Mutational analysis of a minibinder against UPF0102 protein AMJAP_0895

The target was UPF0102 protein AMJAP_0895 from Gammaproteobacteria.

Target sequence: MDRQKIGKDAEQNALNYLTKQGLKLIEKNYRCRFGEIDLIMRHEDHLVFVEVRSRRHQQWGGASLSVDSRKQKKLIKTAGYFLSQQKSSNLPICRFDVVAFEANKDNGSGDSCPIWYKDAFRPEATF

Starting binder sequence: MSKRKLILRLWVEFMEEEEDFEEVYTVRSFVRYLKKIGLEKALKVFDRLVKKKPEFKKYRKEFEEVIKQ

The predicted pose of the binder on its target:
């Protein structure tokens, strides 16, 4: 299985997990000139920008659970661009979540259990 | 268009012109920057962005109101 497929599987697993938690999908793999966002979802009155991380992908820094400051800036800029393109005159309440996959030994091998970090980092003020 | 949406759109255009302007990487920091440099200079920024995107011209008063708050 190539690394691109592993990343897609983690993203789909995160989507499935978050959907079960009551979030509704708005956009997958959103890209603009400032960067990319893995999932854009709605949770109650929040618009949620989701970064998906997997320990199986070496470029994600392995055990690090935090999003570094350069990546945070790209996510914030990309989220702002997404909001600027929406037709609504009002801006929703937003947050940035991280879903991370680590090996899970509770019920066997091979499957990762997601860890959902709500509000994983806070940009200054809302958009 | 709301004042918050206007500022968001102006911020996007500002970032298009000002690559790697570390002080202004969020909408709130953009407003803080504009207030810091003062209304006169903020209006020069606005006018520059209008030159690129003329549709913003009609929102000059709304922009001023945001900066004066």
């Amino acid at each position: 299985m190539d690394r691109q497929k592993i990343g897609k599987d983690a993203e789909q697993n995160a989507l499935n997990y978050l959907t079960k938690q009551g979030l509704k999908l708005i956009e997958k793999n959103y890209r603009c000139r400032f960067g990319e966002i893995d999932l854009i979802m709605r949770h109650e009155d929040h618009l949620v920008f989701v970064e998906v991380r997997s320990r199986r992908h070496q470029q994600w820094g392995g055990a690090s659970l935090s999003v570094d400051s350069r990546k945070q800036k790209k996510l914030i800029k990309t989220a702002g661009y997404f909001l600027s393109q929406q037709k609504s005159s009002n801006l929703p309440i937003c947050r940035f979540d991280v879903v991370a996959f680590e090996a899970n030994k509770d019920n066997g091998s091979g499957d990762s259990c997601p860890i959902w970090y709500k509000d994983a980092f806070r940009p200054e003020a809302t958009f | 268009m709301s004042k918050r949406k206007l500022i968001l759109r102006l911020w996007v255009e500002f970032m298009e012109e000002e690559e790697d302007f570390e002080e202004v990487y969020t909408v709130r920091s953009f407003v803080r920057y504009l207030k810091k440099i003062g209304l006169e200079k903020a209006l020069k920024v606005f006018d520059r962005l209008v030159k690129k995107k003329p549709e913003f011209k009609k929102y000059r008063k709304e922009f001023e109101e945001v900066i004066k708050q």

All structures were computed rather than measured, so every effect on binding is a prediction.

1. The mutations L8->N and S29->H were made in the starting binder. L8, in helix 1, lay against target G80, L83, S84, L91 and F127, while S29, in helix 2, grazed target E124. The mutant was predicted to be strongly deleterious and was discarded. It could not be placed on the target with confidence, probably because a polar amide suited the largely nonpolar site around L8 poorly.

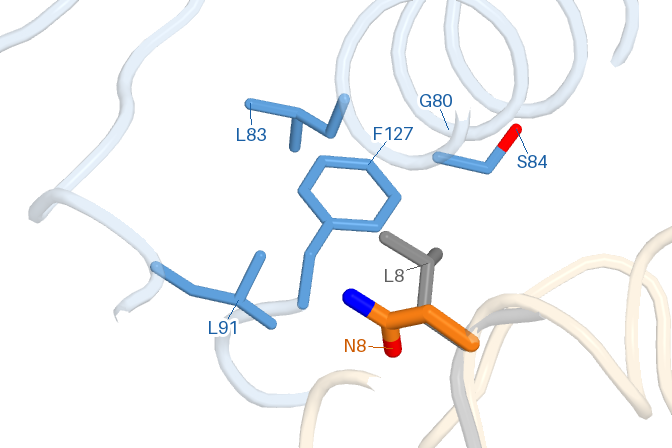
L8->N is overlaid on the parent pose beside target G80, L83, S84, L91 and F127, with the old side chain gray, the new one orange and target residues blue. The close-ups each come from a single predicted structure, whose polar contacts are dashed; only those that persist from model to model count as bonds in the text.

2. This mutant combined R4->K and V27->P. In helix 1, R4 contacted target L91 and hydrogen-bonded to target T126 and the F127 backbone; V27, at the start of helix 2, rested on target F127. The modelled interface improved, and the mutant became the parent sequence. K4 only brushed L91, whereas P27 kept the F127 contact. The arginine's hydrogen bonds thus appeared dispensable. Proline may have steadied the start of the helix, although neither mutation was tested alone.

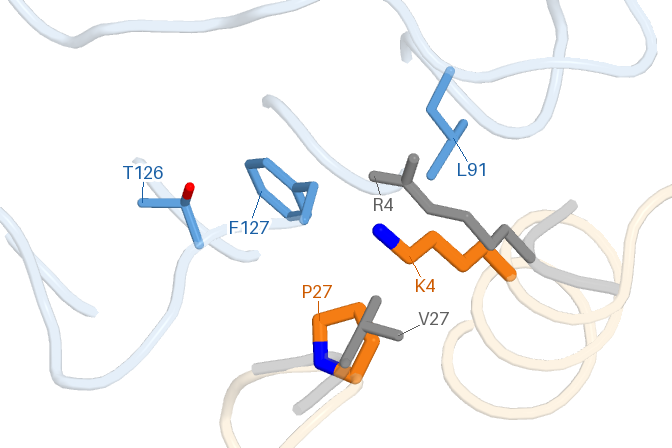
R4->K and V27->P are shown with target L91, T126 and F127.

3. V24->Y changed a loop residue with no stable target contact, and P27->K replaced the proline lying on target F127. The mutant was far inferior by the score and was dropped. Y24 made no lasting contact, K27 still met F127, and binder T26 and the S29 backbone gained hydrogen bonds to target E124. These contacts did not explain the result; losing the rigidity of proline was one possible cause.

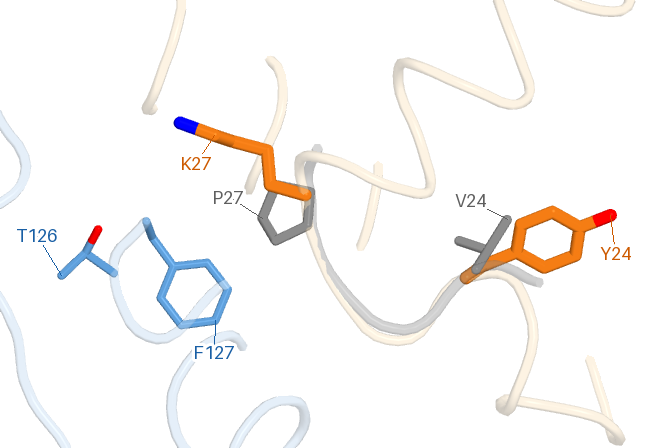
V24->Y and P27->K are shown with target T126 and F127.

4. Two loop residues were exchanged in E22->P and Y25->L. E22 had marginal contact with target K73, and Y25 leaned on target K73 and I76. The pair was predicted to be neutral, so the parent sequence was kept. P22 had no steady partner, L25 retained both contacts, and binder K5 gained a hydrogen bond to the target L83 backbone. An aliphatic side chain seemed able to cover this surface about as well as tyrosine.

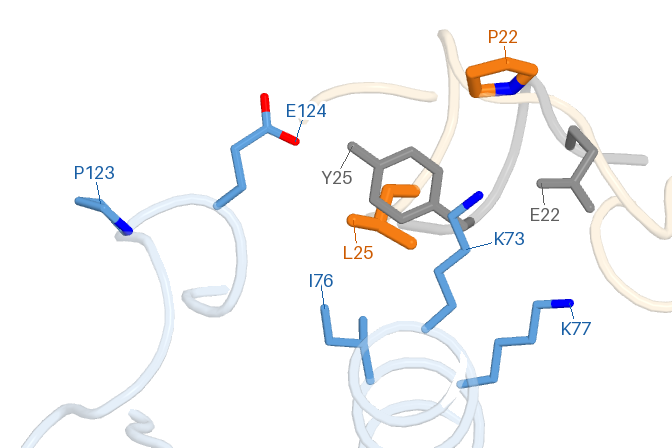
E22->P and Y25->L appear with target K73, I76, K77, P123 and E124.

5. L8->I altered the leucine seated among target G80, L83, S84, L91 and F127, and R28->F replaced a helix 2 arginine touching target A125. The mutations were predicted to impair binding and were not kept. F28 lay against target E124 and T126, but I8 reached only S84 and L91. This suggested that shape mattered at position 8 as well as hydrophobicity, with the beta-branched isomer filling the site less well.

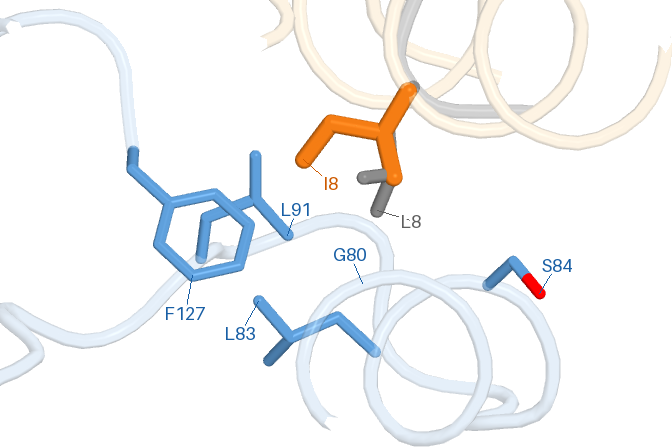
L8->I is shown with target G80, L83, S84, L91 and F127.

6. The same positions received L8->H and R28->N, replacing the leucine in the target's L83/L91 patch and the arginine on target A125. The modelled interface deteriorated, and the parent sequence stood. H8 kept most of the leucine's partners, though not S84, and hydrogen-bonded to the target G80 backbone; N28 scarcely reached A125. Binder K4 and V12 gained packing, but binder S2 and K5 lost hydrogen bonds to the backbone of target S89 and Q86, respectively. Accommodating the polar ring may have shifted helix 1 against that target loop.

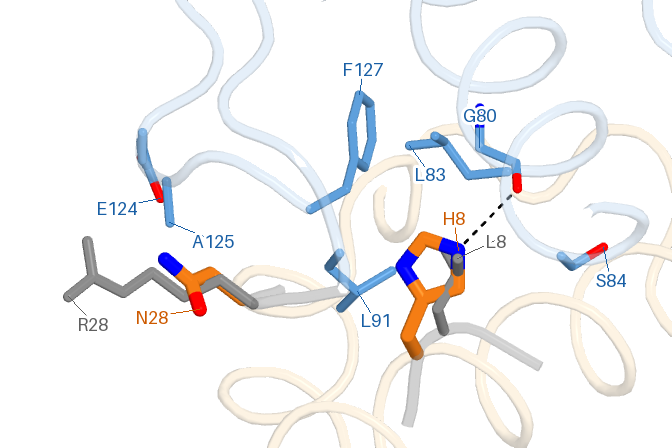
L8->H and R28->N are shown with target G80, L83, S84, L91, E124, A125 and F127.

7. L8->N, at the leucine facing target L83 and L91, was paired with R32->K, at a helix 2 arginine salt-bridged to target E124. The combination was expected to hurt binding severely and was rejected. No reliable binding mode emerged. Because lysine preserved the charge and mutant 1 had behaved similarly, the shared asparagine was the likelier cause.

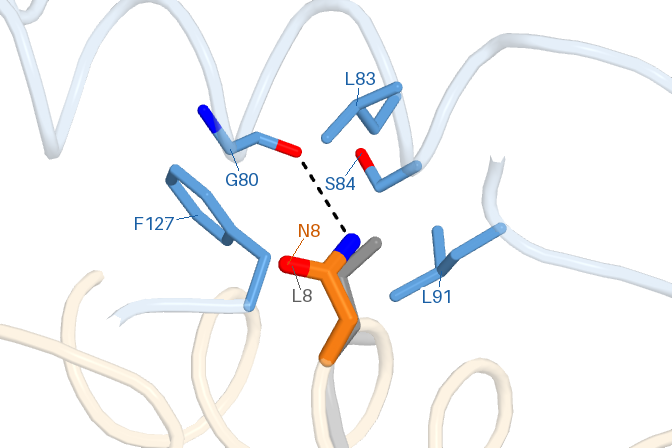
L8->N appears with target G80, L83, S84, L91 and F127.

8. K4->Y and W11->E both lay in helix 1. K4 skimmed target L91, while W11 spread across target I76, K77, G80 and F127. The mutant was inferior by the score and was set aside. Y4 packed against target L91, T126 and F127, and binder Y25 reached K77, but E11 held no steady contact. Binder L8 also lost L91, and binder S2 lost its hydrogen bond to the target S89 backbone. Either a charge in place of the indole or crowding by Y4 could have been responsible.

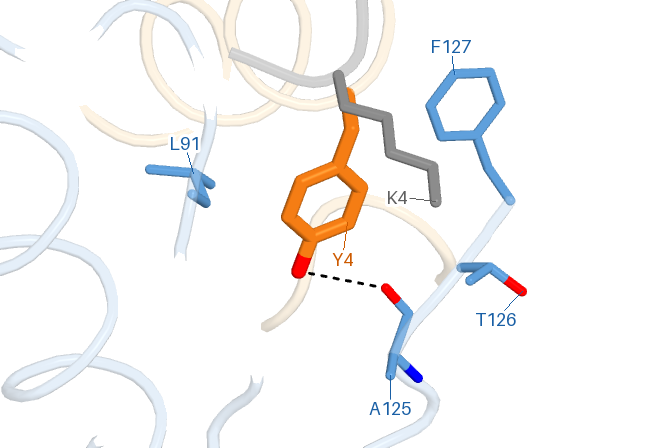
K4->Y is shown with target L91, A125, T126 and F127.

9. W11->V replaced the tryptophan covering target I76, K77, G80 and F127, and M15->Y replaced a methionine one turn along that touched target F34 and K77. Predicted binding was essentially unchanged, and neither mutation was adopted. V11 lost the tryptophan's contacts, whereas Y15 kept those of methionine. Binder Y25 left target K73, but binder E23 formed a salt bridge with that lysine, and the binder F21 backbone hydrogen-bonded to K77. These gains, or the larger ring at position 15, may have offset the missing indole.

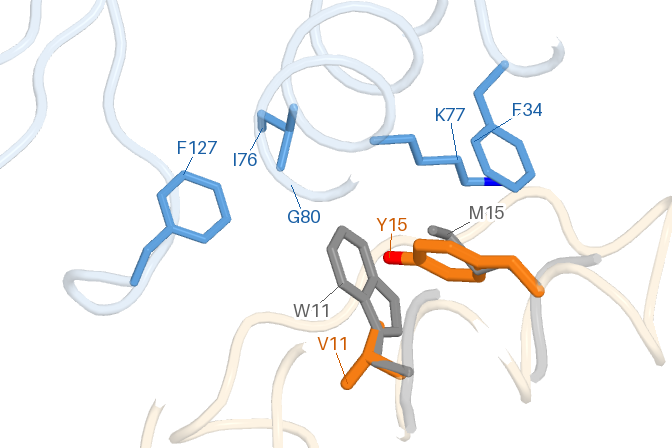
W11->V and M15->Y appear with target F34, I76, K77, G80 and F127.

10. In helix 2, S29->H changed a residue without a steady partner, and R32->Y changed the arginine paired with target E124. The mutant was level with the parent sequence by the score and was not retained. Neither new side chain engaged the target consistently. The salt bridge therefore seemed to contribute little, which further implicated L8->N in mutants 1 and 7.

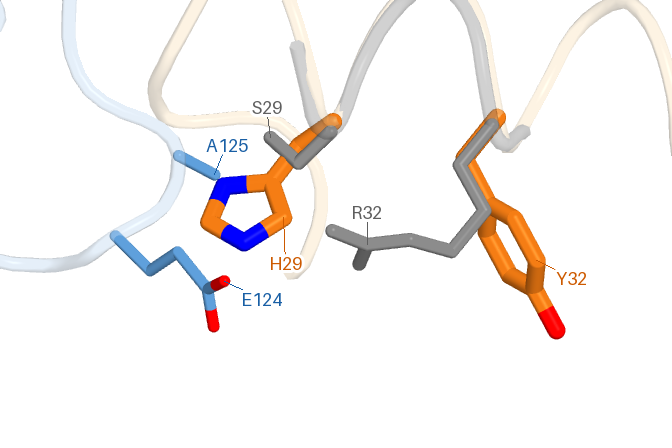
S29->H and R32->Y are shown with target E124 and A125.

11. R9->L was combined with F56->L. R9, in helix 1, lightly touched target S84, and the loop residue F56 had no stable target contact. The pair was predicted to be beneficial and entered the parent sequence. Binder L9 and V12 now both packed against S84, and binder R28 hydrogen-bonded to the target E124 backbone. Leucine plausibly let helix 1 sit more snugly than a long, charged arginine had. L56 stayed off the interface, but an effect through the binder's fold could not be excluded.

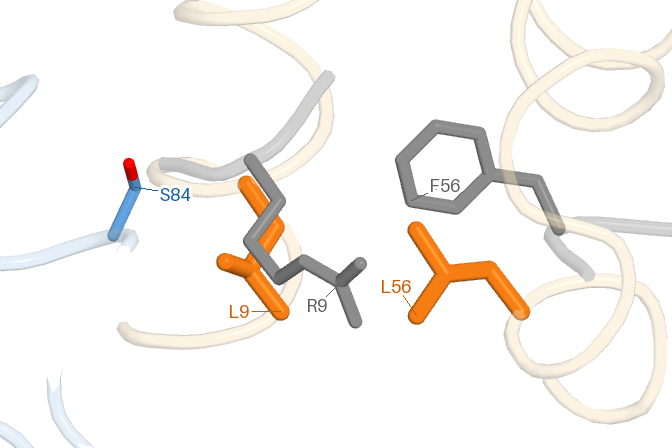
R9->L and F56->L are shown with target S84.

12. K5->L and L8->K exchanged two residue types within helix 1. K5 hydrogen-bonded to the target S88 backbone and lay along target S89 and L91; L8 contacted target G80, L83, S84, L91 and F127. The exchange was predicted to impair binding greatly and was discarded. The complex could not be modelled with confidence. The mutations probably placed a charge in the nonpolar site while removing an amine suited to the target's backbone carbonyls.

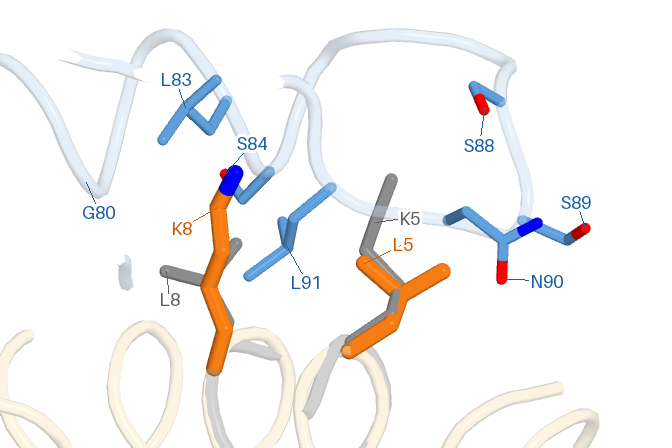
K5->L and L8->K are overlaid on the parent pose with target G80, L83, S84, S88, S89, N90 and L91.

13. M15->F altered the methionine on target F34 and K77, and T26->L altered a loop threonine on target I76. The modelled interface deteriorated sharply, so the parent sequence was kept. F15 had the same partners as methionine, and L26 extended from I76 to target P123. Binder E16 gained packing with target R33, while binder V12 lost target S84. Since an aromatic residue at position 15 had been tolerated in mutant 9, the bulkier residue at 26 was the more plausible cause.

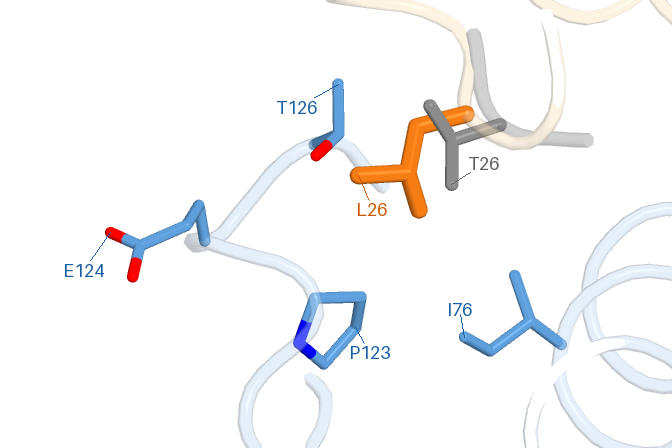
T26->L appears with target I76, P123, E124 and T126.

14. The adjacent loop mutations Y25->W and T26->S replaced residues resting on target K73 and I76, respectively. The mutant was superior by the score and became the parent sequence. W25 spanned target K73, I76 and E124, while S26 only grazed the latter two. Binder E22 lost its salt bridge to K73, and binder R28 lost its hydrogen bond and packing with E124. A broad indole beside a smaller neighbor may have covered this surface well enough to outweigh those losses.

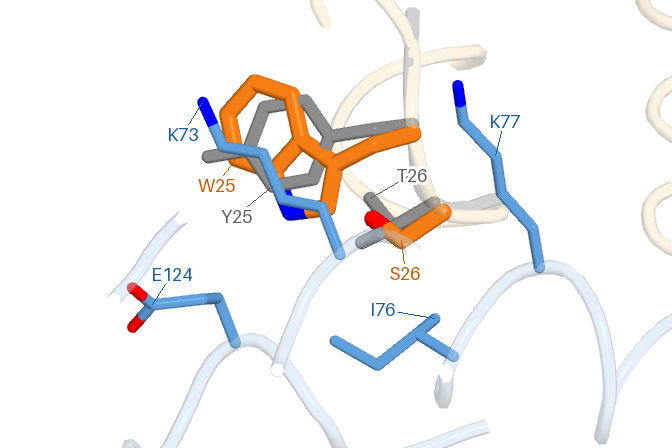
Y25->W and T26->S are shown with target K73, I76, K77 and E124.

15. K4->V changed a lysine in glancing contact with target L91 and F127, and L8->T changed the leucine set against target L83, S84 and L91. The mutations were predicted to be highly deleterious and were not carried forward. V4 packed against L91, but T8 merely brushed target G80, L91 and F127. As a short, polar, beta-branched residue, threonine probably left the leucine's site underfilled.

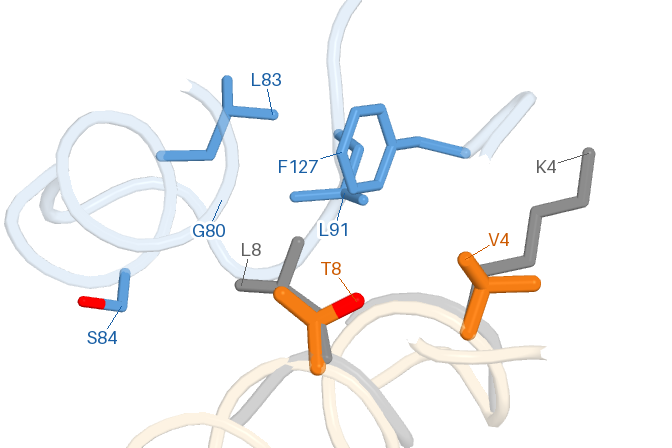
K4->V and L8->T appear with target G80, L83, S84, L91 and F127.

16. In helix 1, M15->I replaced the methionine touching target F34 and K77, and E16->F replaced a glutamate salt-bridged to target R33. The pair was expected neither to help nor to hurt, and the parent sequence was unchanged. I15 preserved both contacts, and F16 lay against target R33, F34 and Y81. Aromatic packing may have roughly compensated for the lost ion pair.

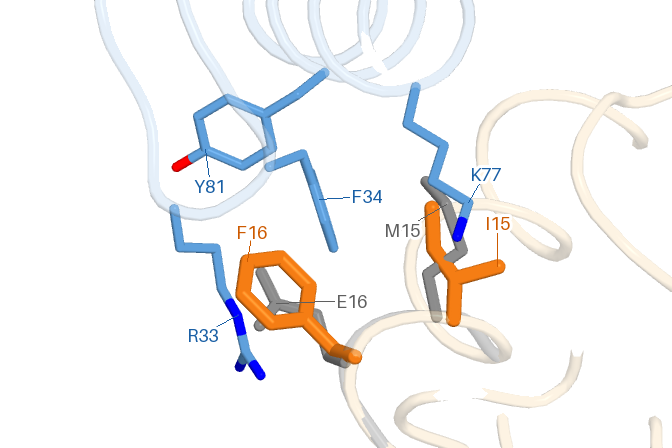
M15->I and E16->F are shown with target R33, F34, K77 and Y81.

The best design was mutant 14, which carried R4->K, R9->L, Y25->W, T26->S, V27->P and F56->L. It was far superior to the starting binder by the score, and its interface was predicted with confidence.

Final binder sequence: MSKKKLILLLWVEFMEEEEDFEEVWSPRSFVRYLKKIGLEKALKVFDRLVKKKPELKKYRKEFEEVIKQ

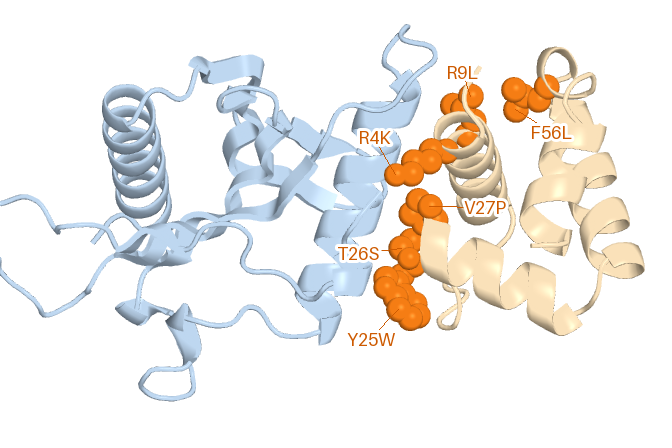
The final complex is shown with the target pale blue, the binder pale orange and side chains that differ from the start as orange spheres.

Overall, the predictions favored a binder whose first helix presented a nonpolar face: L8 on target L83, S84 and L91, L9 on target S84, V12 on target Y81 and S84, and W11 across target I76, K77, G80 and F127. At one end, binder S2 and K5 supplied hydrogen bonds to the target backbone at L83, Q86, S88 and S89. At the other, position 15 accepted methionine, isoleucine or tyrosine against target F34 and K77, and position 16 accepted glutamate or phenylalanine beside target R33. Beyond this helix, the favored arrangement was a large hydrophobic residue at 25 over target K73 and I76, a small residue at 26 and proline at 27 on target F127, with binder R28 hydrogen-bonding to the target P123 backbone.

Because the mutations came in pairs, these individual preferences remained inferences. The clearest was for leucine at position 8, since every mutant with a polar, charged or beta-branched replacement was predicted to bind less well. More tentatively, the predictions argued against removing the lysine at 5, or placing glutamate at 11, leucine at 26 or lysine at 27.